# A nanobody against an MmcQ/YjbR family protein

The target was a predicted DNA-binding protein of the MmcQ/YjbR family from Nonlabens, and the binder a 120-residue nanobody.

Target sequence: MEVDQLQNYCLNKKGTTEEMPFDNETLVFKVMGKMFMLLGLGRWERGEQAINVKCDPQTAIELREQFDGVVVGAFHMSKKHWNTIRVNQSMPDVEVFTWIDHSYELVVSGMTKKLQAELKLLD

Starting nanobody: DVQLVESGGGLVQPGGSLRLSCAASGDMSKFWLLGWYRQAPGKQRELVATINKVLVTEYADSVKGRFTISRDNAKNTVYLQMNSLRPEDTAVYYCNALEIRTGYGFKRYWGQGTLVTVSS

The predicted pose of the binder on its target:
Amino acid sequence: MEVDQLQNYCLNKKGTTEEMPFDNETLVFKVMGKMFMLLGLGRWERGEQAINVKCDPQTAIELREQFDGVVVGAFHMSKKHWNTIRVNQSMPDVEVFTWIDHSYELVVSGMTKKLQAELKLLD
Amino acid sequence: DVQLVESGGGLVQPGGSLRLSCAASGDMSKFWLLGWYRQAPGKQRELVATINKVLVTEYADSVKGRFTISRDNAKNTVYLQMNSLRPEDTAVYYCNALEIRTGYGFKRYWGQGTLVTVSS
Repeated sequence: MEVDQLQNYCLNKKGTTEEMPFDNETLVFKVMGKMFMLLGLGRWERGEQAINVKCDPQTAIELREQFDGVVVGAFHMSKKHWNTIRVNQSMPDVEVFTWIDHSYELVVSGMTKKLQAELKLLD
Repeated sequence: DVQLVESGGGLVQPGGSLRLSCAASGDMSKFWLLGWYRQAPGKQRELVATINKVLVTEYADSVKGRFTISRDNAKNTVYLQMNSLRPEDTAVYYCNALEIRTGYGFKRYWGQGTLVTVSS
């Protein structure tokens, strides 16, 4: 799995923007202004092939237990709501994409119903 | 809870074809990921093919171009079409599903397995 596959997967989701709001080496994917996936380009170039995704607290703990050393609590973000997933390890690529999907849906479900309706109207 | 039931396994000669089916006892739309794994005697269980809710697929390198995963939402069934079978495809094939219960963790479901034997 490569960076461009992850970028394309995220950008194909409705209402998604790609930004670098924190520094010049971290890609942040947002839906309606809310982050759902982060990708450290600098860390990737140094061999740390990983993404950060939002997850509810119970799922985050269970996923870390199932994928010990591959899924860990996010660095620099709330470990309660964010996991780091190391890609190109024991988790299949389509499952990595599935956790991106879950993060997106979790972020969307936390929006006001007005914003959710506006998102559904986008093409 | 949901039950997964595999069928379609059997004995086939090299070069032959089989179609495996995995029927879910409930609404398959709640599954975020569906897949097929296999385990040969003395080996670890390995991924064969997966398909997610938006129909993105993945295949093990050893089966690419020979196997096709698909789903029929109306029948709550996922399929594995296996063509150009080889003796090394001999294994018990397991259906697998991932249900994410937002706020309540997740659950993985496994079928009981169906035996595929490829032998001349």

The site was mostly helical, comprising target Tyr9 and the stretches from Asp56 to Phe67 and from Pro92 to Ser109, where hydrophobic side chains lay among acidic ones. Numbering runs sequentially along each chain, without an antibody scheme. All structures and substitution effects were computed rather than measured. Each round modified the best design so far, called the parent sequence.

## Round 1: Ile100Thr

With Ile100Thr, binding was expected to fall sharply relative to the parent sequence. In CDR3, Ile100 had rested against target Trp99 and His102; the variant could not be placed reliably. A smaller, polar threonine probably covered these rings poorly.

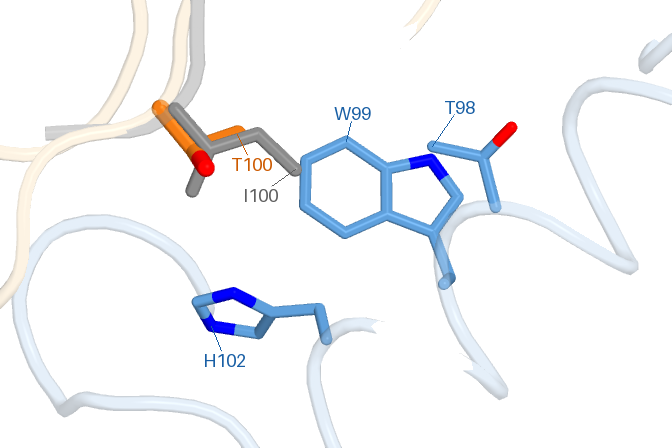
Ile100Thr beside target Thr98, Trp99 and His102, with the old side chain gray, the new one orange and target residues blue. Here and below, any dashes link polar atoms that lie close in one sampled model; a bond that most other predictions lack is treated as absent in the text.

## Round 2: Asn52Ser

Asn52Ser brought a large gain in predicted affinity and was carried forward. In CDR2, Asn52 had hydrogen-bonded to target Tyr9 and pressed against Val94, whereas serine only grazed Val94 and Thr98. The contacts did not explain the gain, though a smaller residue may have eased crowding.

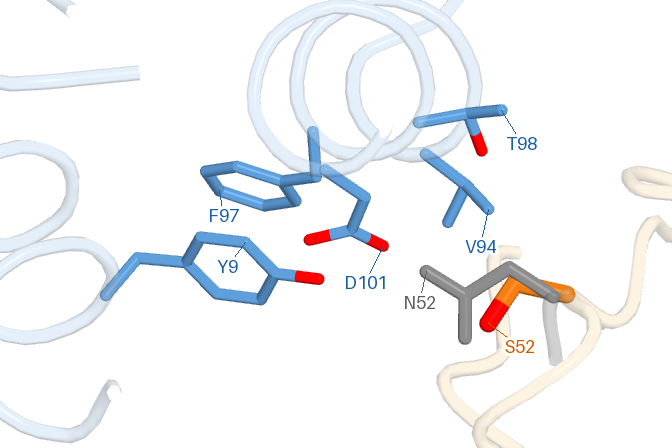
Asn52Ser with target Tyr9, Val94 and Thr98.

## Round 3: Val54Trp + Gly105Gln

The Val54Trp + Gly105Gln variant was modelled to bind far less tightly than the parent sequence. Val54 in CDR2 had brushed target Tyr9 and Asp101, and the backbone of Gly105 in CDR3 had hydrogen-bonded to target Thr59. No dependable binding geometry remained; added bulk at either position could have been responsible.

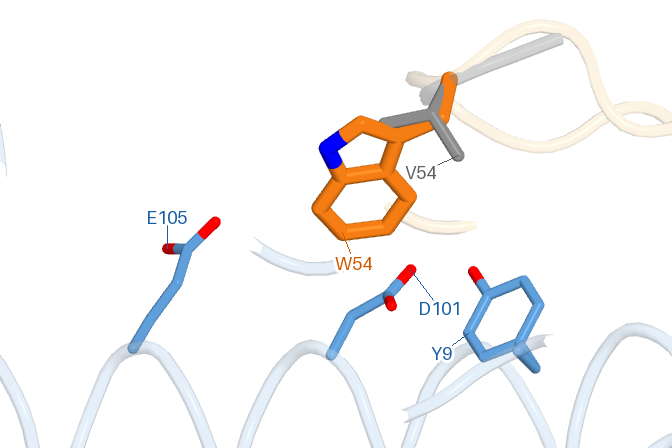
Val54Trp, overlaid on the parent's pose, with target Tyr9, Asp101 and Glu105.

## Round 4: Val54Thr

For Val54Thr, binding was expected to decrease relative to the parent sequence. Threonine, similar in shape but more polar, kept valine's faint contact with target Tyr9 and Asp101, leaving the loss unexplained.

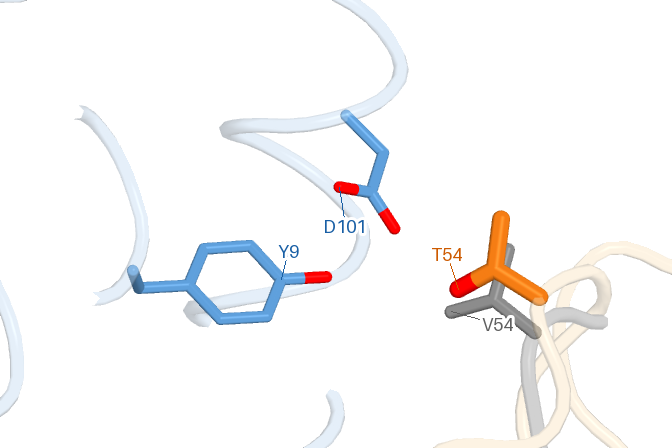
Val54Thr beside target Tyr9 and Asp101.

## Round 5: Lys53Arg

As a result of Lys53Arg, predicted affinity was essentially neither gained nor lost, and lysine stayed. This CDR2 residue had lacked a steady partner, while arginine formed a salt bridge with target Glu105. The cost of desolvating and ordering the pair may have cancelled its attraction.

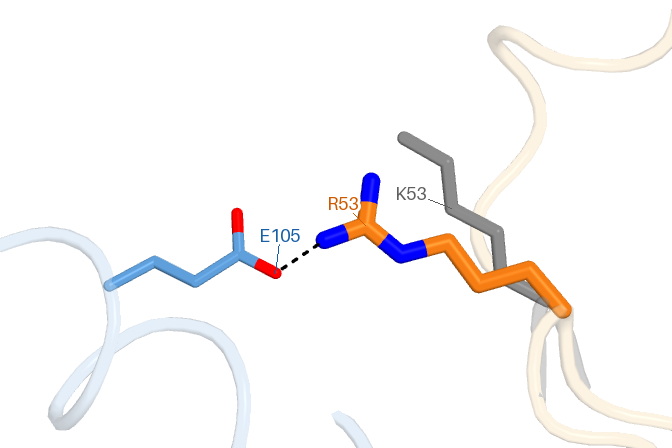
Lys53Arg with target Glu105.

## Round 6: Val54Thr + Thr102Ile

The Val54Thr + Thr102Ile complex was predicted to be tighter than that of the parent sequence, and both substitutions were kept. Binder residue 54 still skimmed target Tyr9 and Asp101. In CDR3, residue 102 exchanged contact with target Asp56 and a hydrogen bond to His102 for packing against Glu105 and Leu106. Binder Gly103 and Phe106 lost backbone hydrogen bonds to target Asp56 and Glu62, respectively, while Phe106 gained contact with target Thr59.

Because Val54Thr alone had been unfavorable, the benefit most likely came from isoleucine, whose hydrocarbon side chain would suit target Leu106.

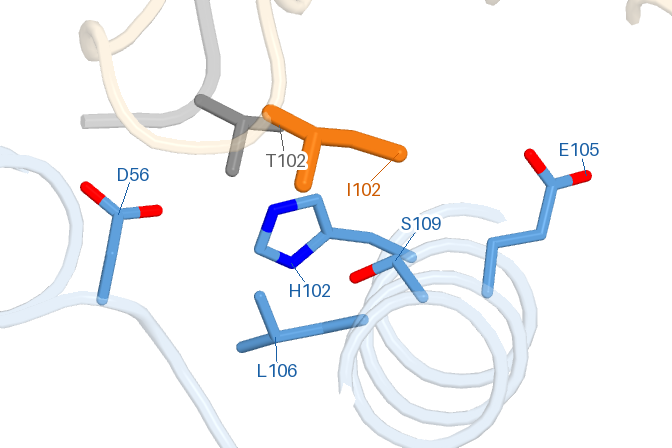
Thr102Ile with target Asp56, His102, Glu105 and Leu106.

## Round 7: Tyr104Arg

Once Tyr104Arg was introduced, binding was expected to weaken relative to the parent sequence. Both side chains at this CDR3 position made only glancing contact with target Asp56 and Gln58. Binder Ile102, however, lost its packing against target Glu105 and Leu106, suggesting an indirect cost through the loop's shape.

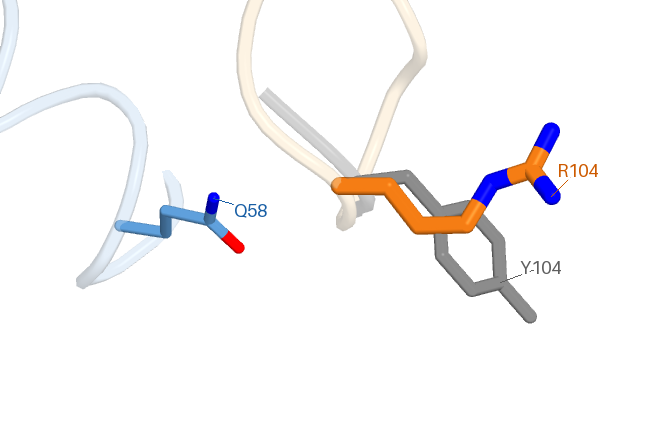
Tyr104Arg beside target Gln58.

## Round 8: Leu33Asp

Leu33Asp caused a large loss of predicted affinity. Leucine in CDR1 had lain against target Val94 and Glu95, and with aspartate no convincing complex emerged. A carboxylate was presumably ill suited to both a hydrophobic neighbor and an acidic one.

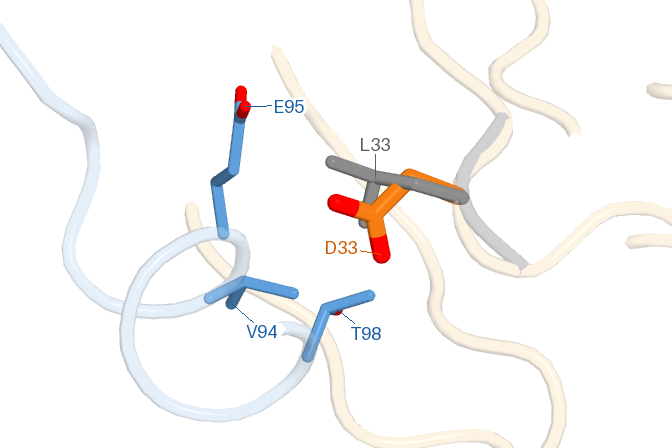
Leu33Asp, overlaid on the parent's pose, with target Val94, Glu95 and Thr98.

## Round 9: Glu58Lys

The Glu58Lys variant was computed to bind much less tightly than the parent sequence. In CDR2, Glu58 had lain along target Pro92, Asp93 and Val94, hydrogen-bonding to the backbone of the last two. Lysine removed a like-charge pairing with Asp93, yet left the binder's placement uncertain. The backbone bonds, which lysine's side chain cannot accept, probably outweighed the repulsion.

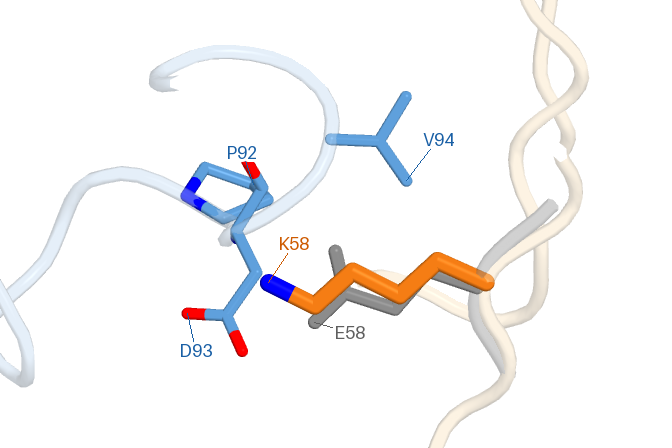
Glu58Lys, overlaid on the parent's pose, with target Pro92, Asp93 and Val94.

## Round 10: Ser52Ala + Val56Thr

With Ser52Ala + Val56Thr, binding was expected to stay about level with the parent sequence, which was retained. Both CDR2 positions still grazed target Val94, while residue 52 drew away from target Thr98 and residue 56 from Tyr9. These marginal contacts apparently contributed little.

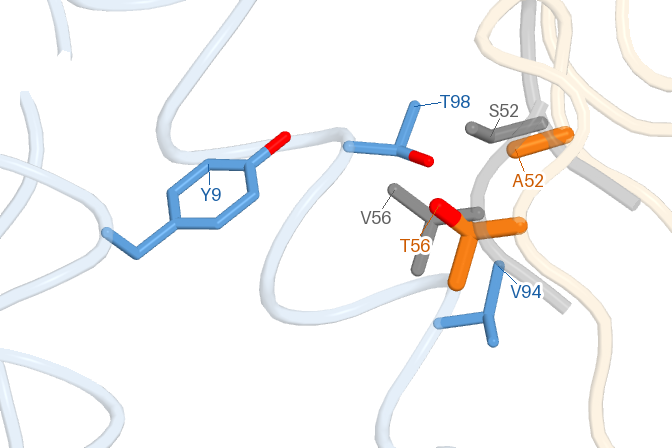
Ser52Ala + Val56Thr with target Tyr9, Val94 and Thr98.

## Round 11: Val56Leu

As a result of Val56Leu, predicted affinity rose, and leucine was adopted. Valine had only just reached target Tyr9 and Val94; leucine settled against Val94 and Phe97. Its extra length plausibly let it cover this hydrophobic patch.

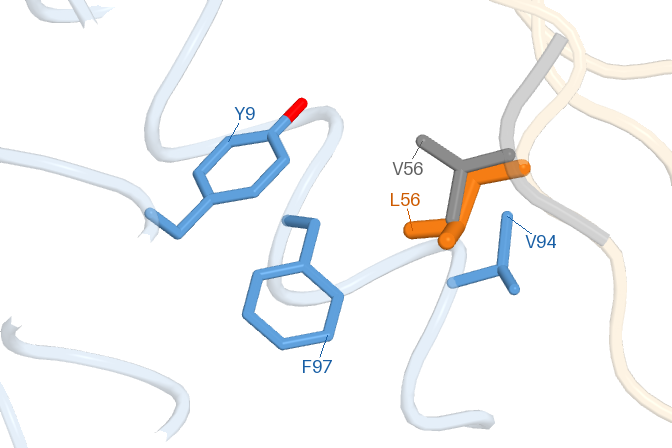
Val56Leu with target Tyr9, Val94 and Phe97.

## Round 12: Ile100Leu

The Ile100Leu complex was modelled as far weaker than that of the parent sequence. Leucine still met target Trp99 and His102, and binder Gly103 regained its backbone bond to target Asp56, so the contacts offered no explanation. Together with Ile100Thr, this suggested a need for both isoleucine's shape and its hydrophobicity.

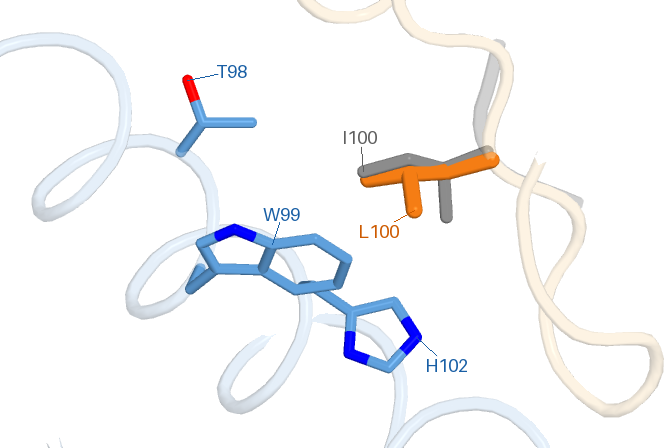
Ile100Leu with target Thr98, Trp99 and His102.

## Round 13: Leu33Ile + Glu58Asp

For Leu33Ile + Glu58Asp, binding was expected to decline relative to the parent sequence. Isoleucine preserved leucine's contacts with target Val94, Glu95 and Thr98. Aspartate lost glutamate's packing and backbone hydrogen bonds but remained near the negative charge of target Asp93. Its shorter reach was a plausible cause, although neither substitution was tested alone.

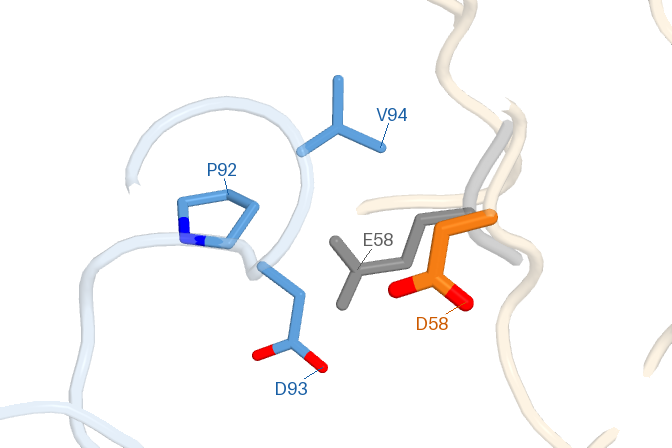
Glu58Asp beside target Pro92, Asp93 and Val94.

## Round 14: Ser52Tyr + Tyr104Arg

Through Ser52Tyr + Tyr104Arg, much predicted affinity was lost. Unlike serine, Tyr52 leaned on target Val94 and Phe97, while Arg104 merely skirted Asp56, Gln58 and Glu62. Binder Leu56 lost its packing with target Val94, binder Trp32 lost Thr98, and framework Leu47 shifted from target Pro92 to Val94, although CDR3 regained backbone bonds. Tyrosine may have crowded its neighbors, but Tyr104Arg had already been unfavorable alone.

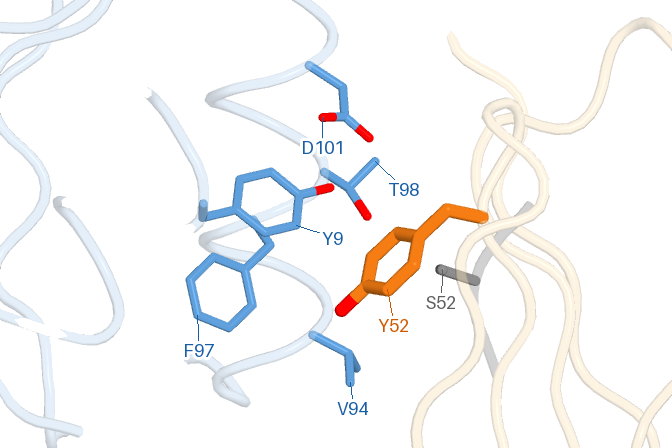
Ser52Tyr with target Val94, Phe97 and Thr98.

## Round 15: Arg108Asn

The Arg108Asn variant was predicted to bind far less tightly than the parent sequence. In CDR3, arginine had formed a salt bridge with target Glu95 and had lain against Gln66, hydrogen-bonding to it. Short, neutral asparagine scarcely reached Gln66. A backbone bond gained between binder Gly105 and target Thr59 evidently did not compensate.

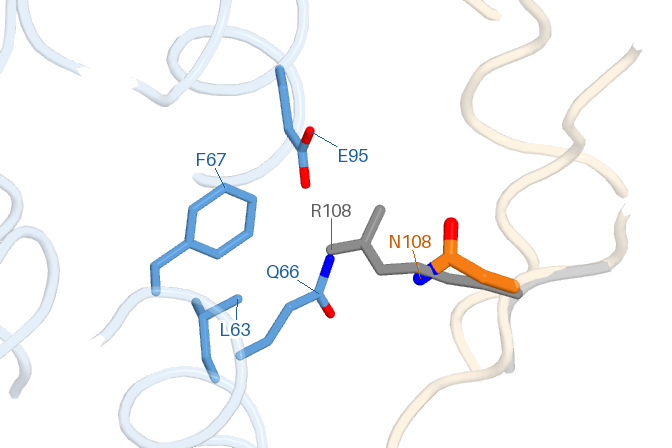
Arg108Asn with target Leu63, Gln66, Phe67 and Glu95.

## Round 16: Ser52Arg + Leu56Glu

With Ser52Arg + Leu56Glu, binding was expected to drop steeply relative to the parent sequence. Serine had brushed target Val94 and Thr98, and leucine had covered Val94 and Phe97; the variant had no reliable docking arrangement. Charges probably suited this hydrophobic patch poorly, though the two effects could not be separated.

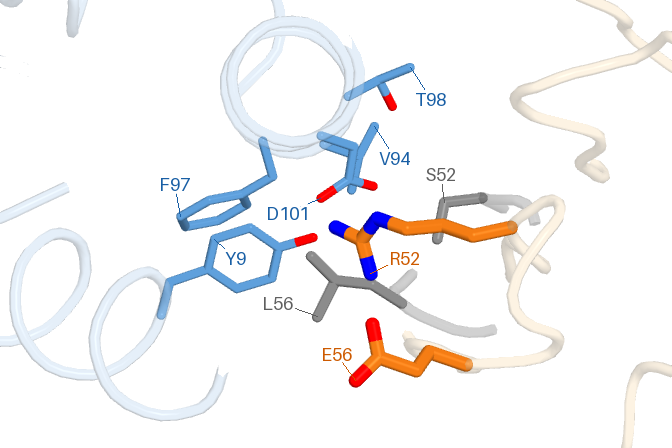
Ser52Arg + Leu56Glu with target Val94, Phe97 and Thr98.

## Round 17: Trp32Tyr + Phe106Pro

Trp32Tyr + Phe106Pro led to a large loss of computed affinity. In CDR1, tyrosine kept tryptophan's contacts with target Thr98 and Glu105 and hydrogen-bonded to the latter, but gave up Asp101 and His102. In CDR3, proline retained target Thr59 and Glu62 but lost Leu63, Gln66 and Trp99. Binder Ile102 also slipped off target Glu105. Reduced aromatic coverage at either position, or proline's backbone constraint, could have contributed.

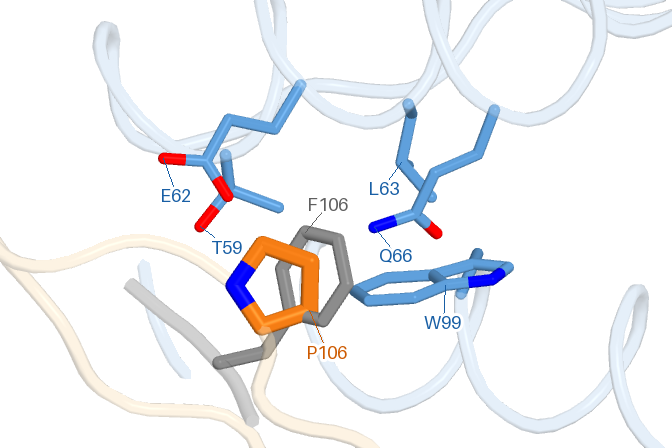
Phe106Pro with target Thr59, Glu62, Leu63, Gln66 and Trp99.

## The final design

The best design, from round 11, carried Asn52Ser + Val54Thr + Val56Leu + Thr102Ile and was predicted to bind far more tightly than the starting nanobody.

Final sequence: DVQLVESGGGLVQPGGSLRLSCAASGDMSKFWLLGWYRQAPGKQRELVATISKTLLTEYADSVKGRFTISRDNAKNTVYLQMNSLRPEDTAVYYCNALEIRIGYGFKRYWGQGTLVTVSS

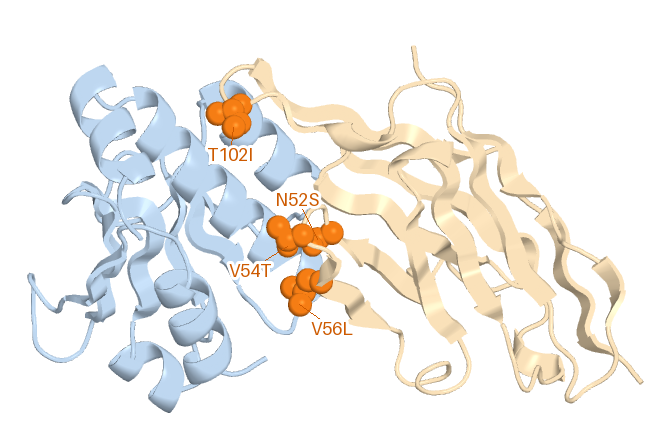
The final complex, with the target pale blue, the binder pale orange and side chains that differ from the start as orange spheres.

## What this target wants from a binder

The predictions favored closely fitted hydrophobic side chains: binder Leu33 and Leu56 around target Val94, binder Ile100 against target Trp99 and His102, and binder Ile102 against target Leu106. The binder's large aromatics, Trp32 and Phe106, also appeared valuable, though they were only changed together. Long polar side chains completed the interface, with binder Glu58 reaching the target backbone at Asp93 and Val94, and binder Arg108 engaging target Gln66 and Glu95. Binder position 52 did best with a small residue.

The predictions disfavored new charges around target Val94, charge reversal at binder position 58, a short neutral residue at 108, arginine at 104, and even a conservative replacement of Ile100. An added salt bridge or hydrogen bond did not by itself improve predicted binding; shape and fit appeared to be better guides.